# Side-chain requirements of a minibinder against a Spongiibacter tropicus integrase

The target was a site-specific integrase from Spongiibacter tropicus, possibly a single domain of it, with the sequence: MLVRRYSLRTVKSYSYWIKSFILFHGKVHPTELGGAKGEAFLSCLAGECRVSAATQAIVLNALAFLYNQYLEQPLESIGQFRRAQPQRKLPPK

The starting design was a minibinder of 91 residues: SDEDGESLLYLITKILFLLFDIVPFVEKARKEKRKDEDTYKKIIEYIKKAVEDIKKISDELIEFLIELVEDFADDPALLKIIKKILKDKLN

Predicted complex (target, then binder):
């Protein structure tokens, strides 16, 4: 028997990205934000925000918690989104 | 009790959803350039209800919640009220 455990760091990270997801879609109730809305958010992060692949994976996990565990509305189709590029090089410094 | 990370994430998510429920009221009041005391009373009730569950969360997490709320409540008067309610429940 295993209970899912989230470190405080993970709790803060997921909370930030869930908040960002809700705000990204504006005034739509989160229960109406299905897999297509999750895909749009993830694609925007890769394309316009240029987050790392590691960051995008964190966001995907946060959305998985939101839909699978909190809302209990599994994201069946989330996998059709623009992937973040692997890290190519870091900025100077 | 279950104050592990999963329980905390559930509580924080519940608070975010409650704050989201009040956004349409805040934006309507701003658009109409009026103070609607009934709208603010509803917001206060939602936050107080959420704060009752917060007694299971450390003071550090309350400060984190205040930072999260700042992005939802871009009305300075509403943000001031929410911060006061959250800080009054830290003790």
């Amino acid at each position: 028997m295993l209970v899912r455990r989230y470190s405080l760091r993970t709790v803060k990270s997921y909370s930030y990205w869930i908040k960002s997801f809700i705000l990204f879609h504006g005034k739509v109730h989160p229960t109406e934000l299905g897999g297509a809305k999750g895909e749009a958010f993830l694609s925007c992060l890769a394309g316009e925000c240029r987050v790392s692949a590691a960051t995008q994976a964190i966001v995907l996990n946060a959305l998985a918690f939101l839909y699978n565990q909190y809302l209990e509305q599994p994201l069946e189709s989330i996998g059709q989104f623009r992937r973040a590029q692997p890290q190519r090089k870091l900025p100077p410094k | 009790s279950d104050e592990d990370g999963e329980s905390l994430l559930y509580l924080i998510t519940k608070i975010l959803f409650l704050l989201f429920d009040i956004v349409p009221f805040v934006e309507k009041a701003r658009k109409e350039k009026r103070k609607d005391e009934d709208t603010y009373k509803k917001i206060i009730e939602y936050i107080k209800k959420a704060v009752e569950d917060i007694k299971k969360i450390s003071d550090e997490l309350i400060e984190f919640l205040i930072e999260l709320v700042e992005d939802f409540a871009d009305d300075p008067a509403l943000l001031k009220i929410i911060k006061k309610i959250l800080k009054d429940k830290l003790n």

The site was largely helical. The binder's second helix lay across a hydrophobic surface that included target Tyr6, Tyr14, Ile22, Phe65 and Tyr70, and reached the target loop around Lys27. Its fourth helix followed target Lys12, Ser15, Lys19 and Leu23. All structures and binding outcomes described here were predicted by computation, and none came from an assay. Each trial was built on the best design so far, and mutations were carried forward only where stated.

## The second helix and the amino terminus

The first trial put valine in place of binder Ile12, which rested against target Ser15. In silico, the mutation did not appreciably alter affinity. Valine only grazed target Val11 and Ser15, while binder Tyr10 lost a hydrogen bond to the backbone of target Gln69 and binder Leu16 left target Lys19. These contacts apparently contributed little.

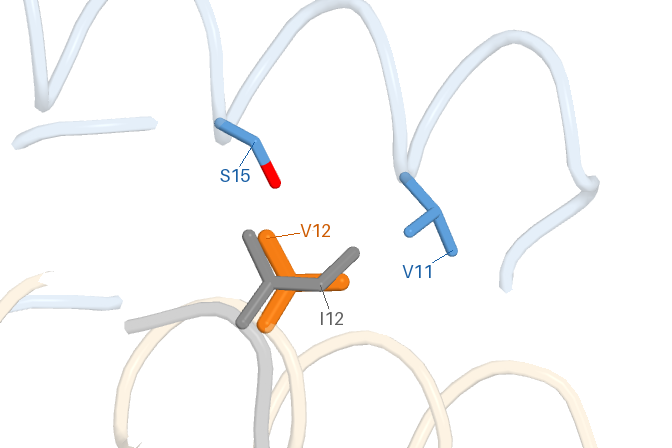
Valine in place of binder Ile12 near target Val11 and Ser15, with the old side chain gray, the new one orange and target residues blue. Only one of the repeated predictions is pictured each time, with dashes for its possible hydrogen bonds; some don't hold up in repeat predictions, and the text doesn't count them.

Next came glutamine in place of binder Lys14, which made only marginal contact with target Tyr70. The predicted effect on binding was neutral. Glutamine settled against that tyrosine, suggesting that neither the positive charge nor the closer packing was decisive.

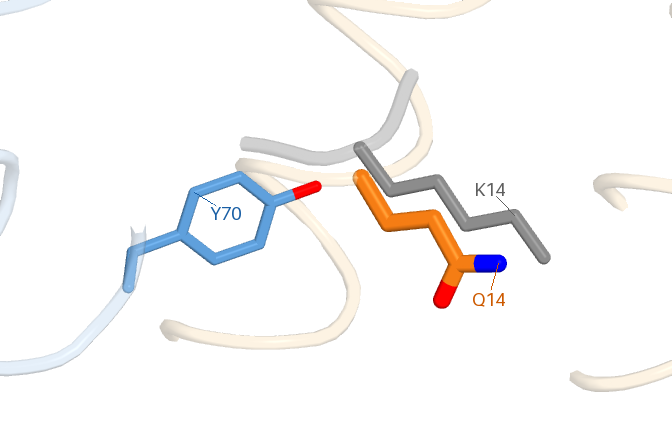
Glutamine in place of binder Lys14, beside target Tyr70.

The third trial placed aspartate at the position of binder Glu6, a first-helix residue lying against target Tyr6. This rendered the modelled binder neither more nor less potent. Aspartate kept the contact despite being one methylene shorter, so the full reach of glutamate seemed unnecessary.

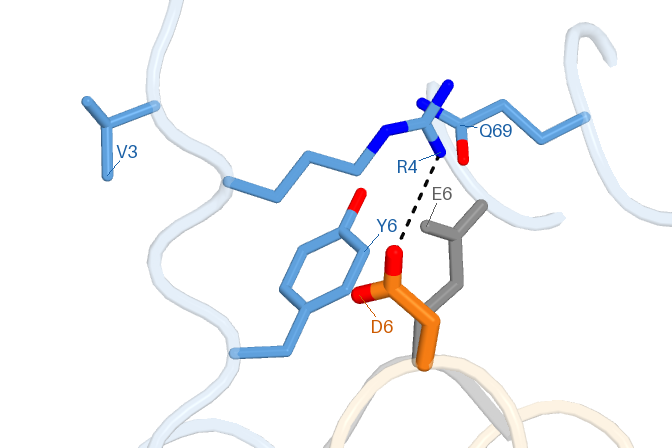
Aspartate in place of binder Glu6, with target Val3, Arg4, Tyr6 and Gln69.

Valine was then tried in place of binder Leu16, which leaned on target Lys19. In silico, the mutation lowered affinity. Valine merely brushed target Ile22, and binder Leu8 moved against target Val11. A shorter side chain, branched at its beta carbon, probably filled the space less well and was less suited to a helix.

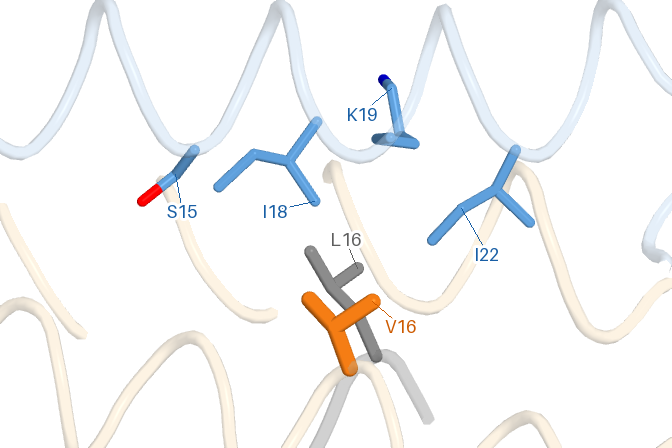
Valine in place of binder Leu16, with target Ser15, Ile18, Lys19 and Ile22.

The fifth trial put valine in place of binder Phe17, whose ring nestled among target Ile22, Pro30, Leu66, Tyr70 and Leu71. Judged against the best design so far, the computed effect was neutral. Valine met only target His29 and Tyr70. The contacts did not explain why so much packing could be given up without evident cost.

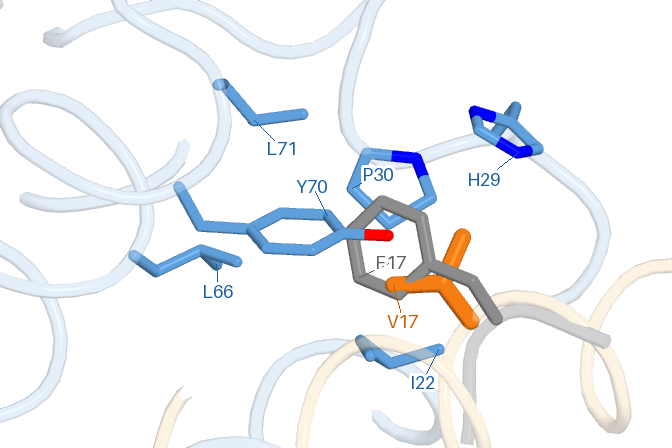
Valine in place of binder Phe17, with target Ile22, His29, Pro30, Leu66, Tyr70 and Leu71.

Serine in place of binder Glu6 revisited the contact with target Tyr6. The mutation left the binder's predicted potency about the same. Serine also lay against the tyrosine, which implied that this contact did not require a negative charge.

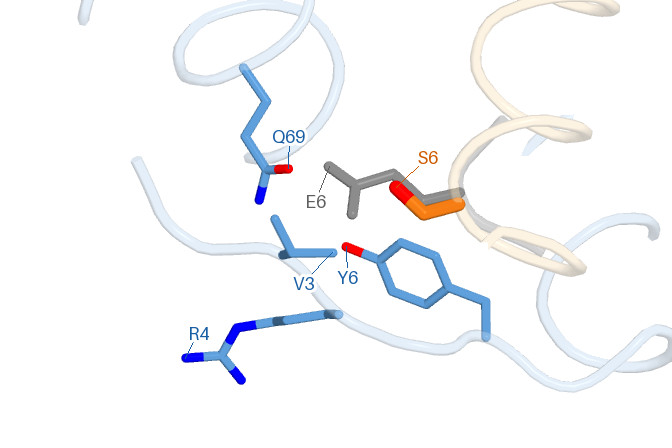
Serine in place of binder Glu6, with target Val3, Arg4, Tyr6 and Gln69.

The seventh trial introduced asparagine in place of binder Asp2, a first-helix residue with no stable contact with the target. In silico, the mutation raised affinity, and it was carried forward. Asparagine made no lasting contact either, so the interface offered no explanation. Removing a charge from the acidic amino terminus may have acted indirectly.

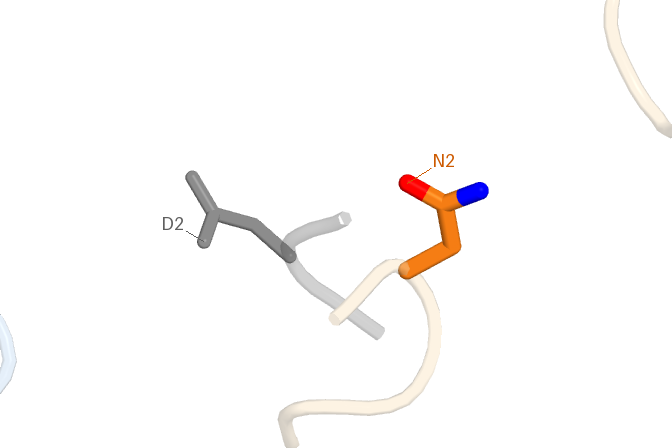
Asparagine in place of binder Asp2, with no target residue close enough to be drawn.

## Around target Lys19

Methionine was tried in place of binder Leu16, the neighbour of target Lys19. The predicted effect on binding, judged against the design now carrying Asn2, was a reduction. Methionine reached target Ser15, Ile18 and Lys19, while binder Phe17 lost target Leu71 and binder Leu8 again met target Val11. The longer, more flexible chain may have disturbed the surrounding packing.

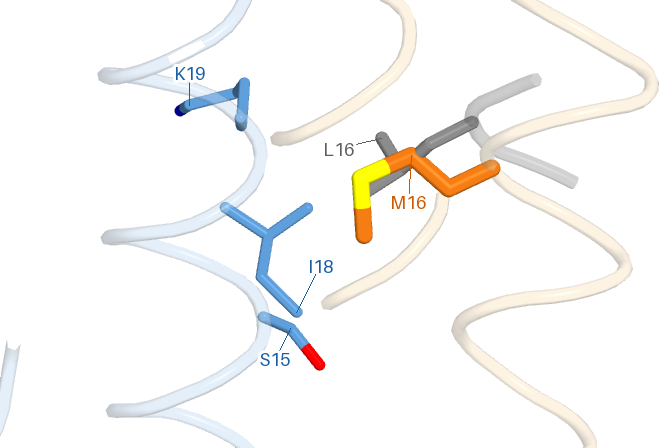
Methionine in place of binder Leu16, with target Ser15, Ile18 and Lys19.

The ninth trial put isoleucine in place of the same Leu16, opposite target Lys19. This rendered the modelled binder less potent. Isoleucine only skimmed target Ser15, Ile18 and Ile22, binder Phe17 parted from target Ile22, and binder Leu8 once more engaged target Val11. Since valine, methionine and even an isomer of leucine all fell short, shape probably mattered more here than hydrophobicity alone.

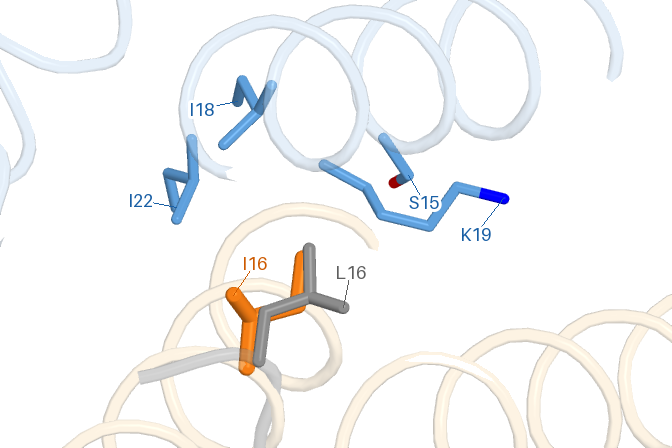
Isoleucine in place of binder Leu16, with target Ser15, Ile18, Lys19 and Ile22.

On the fourth helix, glutamate was tried in place of binder Asp71, which lay against target Lys19 and formed a salt bridge with it. In silico, the mutation lowered affinity. Glutamate preserved both interactions, so the local contacts did not account for the loss. Elsewhere, the contact between binder Leu8 and target Val11 reappeared.

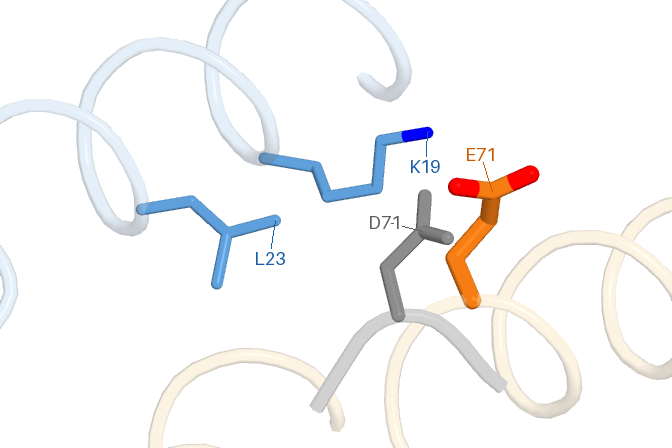
Glutamate in place of binder Asp71, with target Lys19 and Leu23.

## The flanks at target Val11 and Lys27

The eleventh trial put glutamine in place of binder Leu8, which only grazed target Val11 in the best design so far. The predicted effect on binding was an improvement, and Gln8 was retained alongside Asn2.

Glutamine itself made no persistent contact. However, binder Leu61 gained target Val11 and Lys12, binder Leu68 replaced binder Phe64 against target Ser15, and binder Tyr10 released target Phe65 and the backbone of Gln69. Binder Leu8 had engaged target Val11 in all four unfavourable trials up to this point, so a polar replacement may have removed a competing contact and let the fourth helix settle.

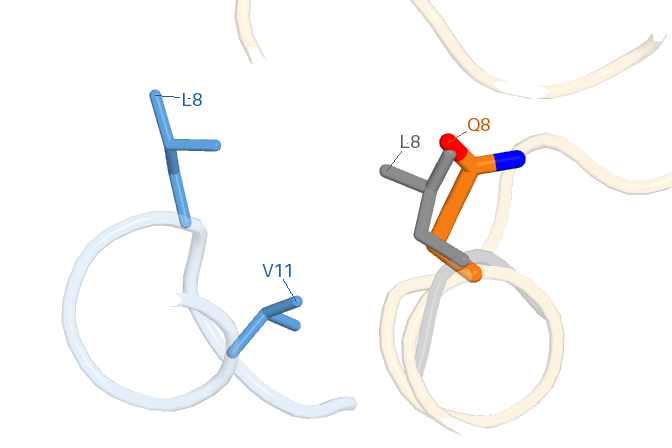
Glutamine in place of binder Leu8, with the target's own Leu8 and Val11.

Three binder mutations were then combined: leucine in place of Pro24, glutamate in place of Asp71 and leucine in place of Phe72. The proline had brushed target Lys27, the aspartate had formed a salt bridge with target Lys19, and the phenylalanine had covered target Lys19 and Leu23. Together they rendered the modelled binder more potent, and all three were carried forward.

Binder Leu24 pressed against target Lys27, and binder Glu71 lay along target Lys19 with the salt bridge intact. Binder Leu72 kept both of the phenylalanine's contacts and formed a backbone hydrogen bond to target Lys27, which also gained a salt bridge with binder Glu27. Other contacts were exchanged: binder Thr13 and Phe17 gained target Phe65 and Ile18, respectively, whereas binder Glu6, Leu9 and Leu16 lost target Tyr6, Ser15 and Lys19. Removing a proline may have regularised the second helix and helped to enclose target Lys27. No single mutation could be credited, however, and Glu71 alone had been unfavourable in an earlier design.

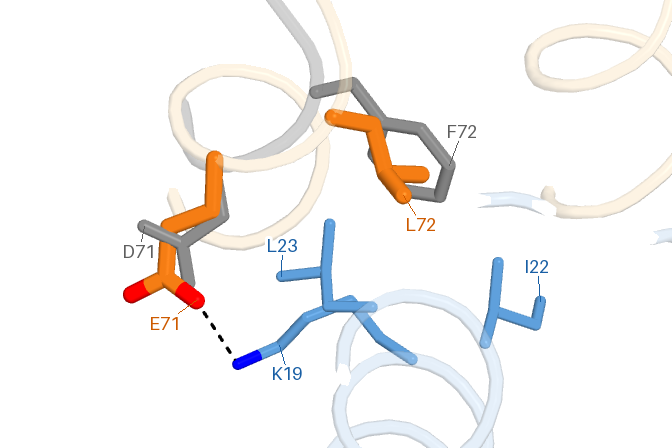
Leucine in place of binder Phe72 and glutamate in place of binder Asp71, with target Lys19, Ile22 and Leu23.

## The hydrophobic surface and its margins

The thirteenth trial put glutamine in place of binder Leu9, which sat among target Tyr6, Val11, Tyr14 and Phe65. In silico, the mutation lowered affinity greatly. The binder shifted on the target, and glutamine instead met target Val3 and hydrogen-bonded to the backbone of target Arg4. Binder Tyr10, Thr13 and Lys14 all lost target Tyr70, although binder Phe20 and Leu24 gained contacts. The largely aromatic pocket probably could not compensate for stripping water from a polar amide.

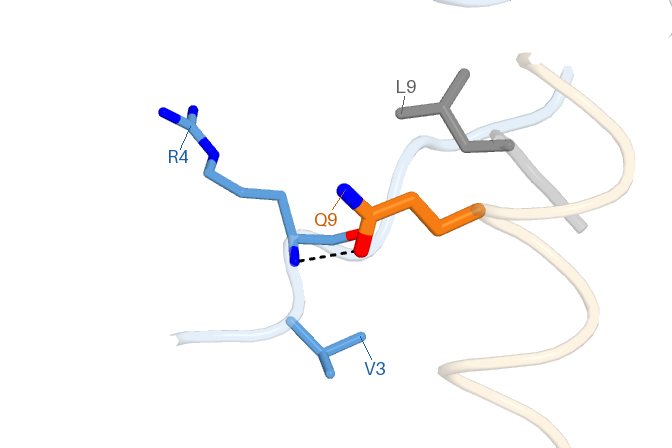
Glutamine in place of binder Leu9, with the old binder laid onto the new pose near target Val3 and Arg4.

Methionine was next tried in place of binder Leu61, which contacted target Leu8, Val11 and Lys12. The computed effect on binding was neutral. Methionine kept target Leu8 and Lys12, while binder Ile12 took up target Val11 and binder Phe64 regained target Ser15. Neighbouring side chains seemed able to compensate for this exchange of one hydrophobic residue for another.

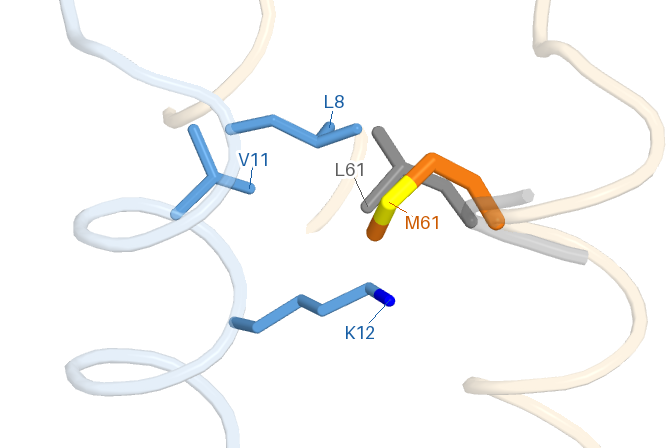
Methionine in place of binder Leu61, with target Leu8, Val11 and Lys12.

The fifteenth trial introduced alanine in place of binder Val23, which scarcely reached target Lys27. This rendered the modelled binder less potent. Alanine had no stable contact, and binder Thr13 and Phe17 lost target Phe65 and Ile18, respectively, although binder Glu6 gained target Arg4 and Tyr6. Valine may have helped to position the second helix despite offering little surface to the target.

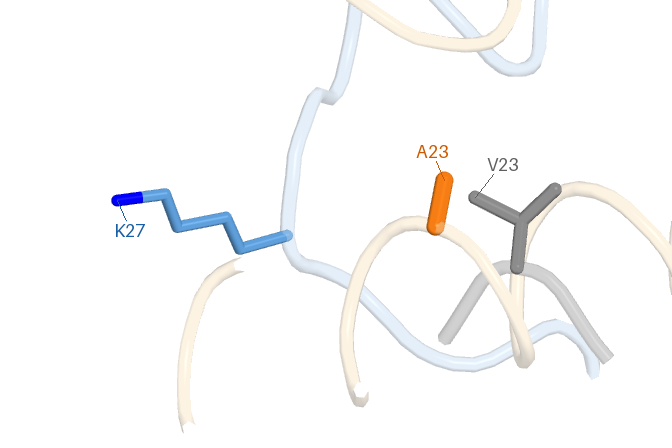
Alanine in place of binder Val23, near target Lys27.

Another trial combined tyrosine in place of binder Asp4, tyrosine in place of Leu9 and phenylalanine in place of Thr13. The aspartate had no lasting contact, the leucine occupied the pocket of target Tyr6, Val11, Tyr14 and Phe65, and the threonine touched target Phe65 and Tyr70. In silico, the combination lowered affinity sharply.

The binder adopted a shifted pose, with its Tyr4 still unengaged. Binder Tyr9 lay along target Tyr6, Ser7, Leu8 and Val11, while binder Phe13 took over target Val11, Tyr14 and Phe65. Binder Tyr10 and Lys14 left target Tyr70, and binder Phe17 left target Ile22. Two added rings may have overcrowded the pocket, although the contributions of the three mutations could not be separated.

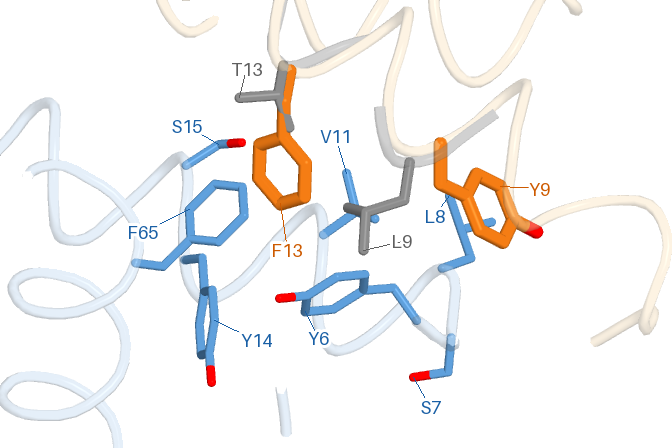
Tyrosine in place of binder Leu9 and phenylalanine in place of Thr13, with the old binder laid onto the new pose near target Tyr6, Val11, Tyr14 and Phe65.

Methionine was then put in place of binder Phe17, which now contacted target Ile18, Ile22, His29, Pro30, Leu66 and Tyr70. Judged against the best design so far, the predicted effect was neutral. Methionine retained target Ile22, Pro30 and Tyr70, and binder Tyr10 gained target Met1. Taken with the earlier valine, this suggested that a hydrophobic side chain sufficed here without an aromatic ring.

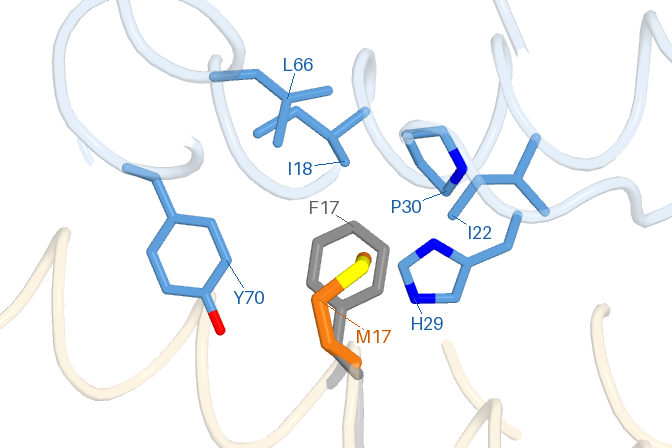
Methionine in place of binder Phe17, with target Ile18, Ile22, His29, Pro30, Leu66 and Tyr70.

## The interface as a whole

The best design overall came from the twelfth trial: SNEDGESQLYLITKILFLLFDIVLFVEKARKEKRKDEDTYKKIIEYIKKAVEDIKKISDELIEFLIELVEELADDPALLKIIKKILKDKLN

It differed from the start by Asn2, Gln8, Leu24, Glu71 and Leu72. Its predicted binding was far better than that of the starting design, and its interface was modelled with confidence.

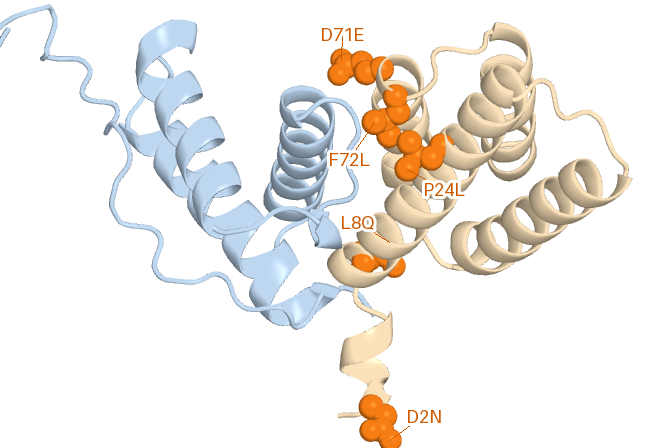
The whole final complex, with the target pale blue, the binder pale orange and the side chains that differ from the start as orange spheres.

The predictions favoured two helices with a hydrophobic centre and acidic margins. On the second helix, binder Leu9 filled the pocket beside target Phe65, binder Tyr10, Thr13 and Lys14 gathered around target Tyr70, and binder Phe17 and Phe20 covered target Ile22 and the adjoining loop. On the fourth, binder Leu61, Phe64, Leu68 and Leu72 followed the target helix from Leu8 to Leu23. Binder Glu60 paired with target Lys12, binder Glu71 with target Lys19, and binder Glu27 and Asp74 with target Lys27, though many of these positions were never varied.

Among the binder positions tested, the predictions preferred leucine at 9 and 16, valine over alanine at 23, neutral amides at 2 and 8, and Leu24, Glu71 and Leu72 as a set. Positions 17 and 61 accepted other hydrophobic side chains, and 6, 12 and 14 tolerated modest changes. The computed outcomes argued against reshaping Leu16 or lengthening Asp71 on its own, and most strongly against a polar residue at 9 or the combination that placed bulky rings at 9 and 13.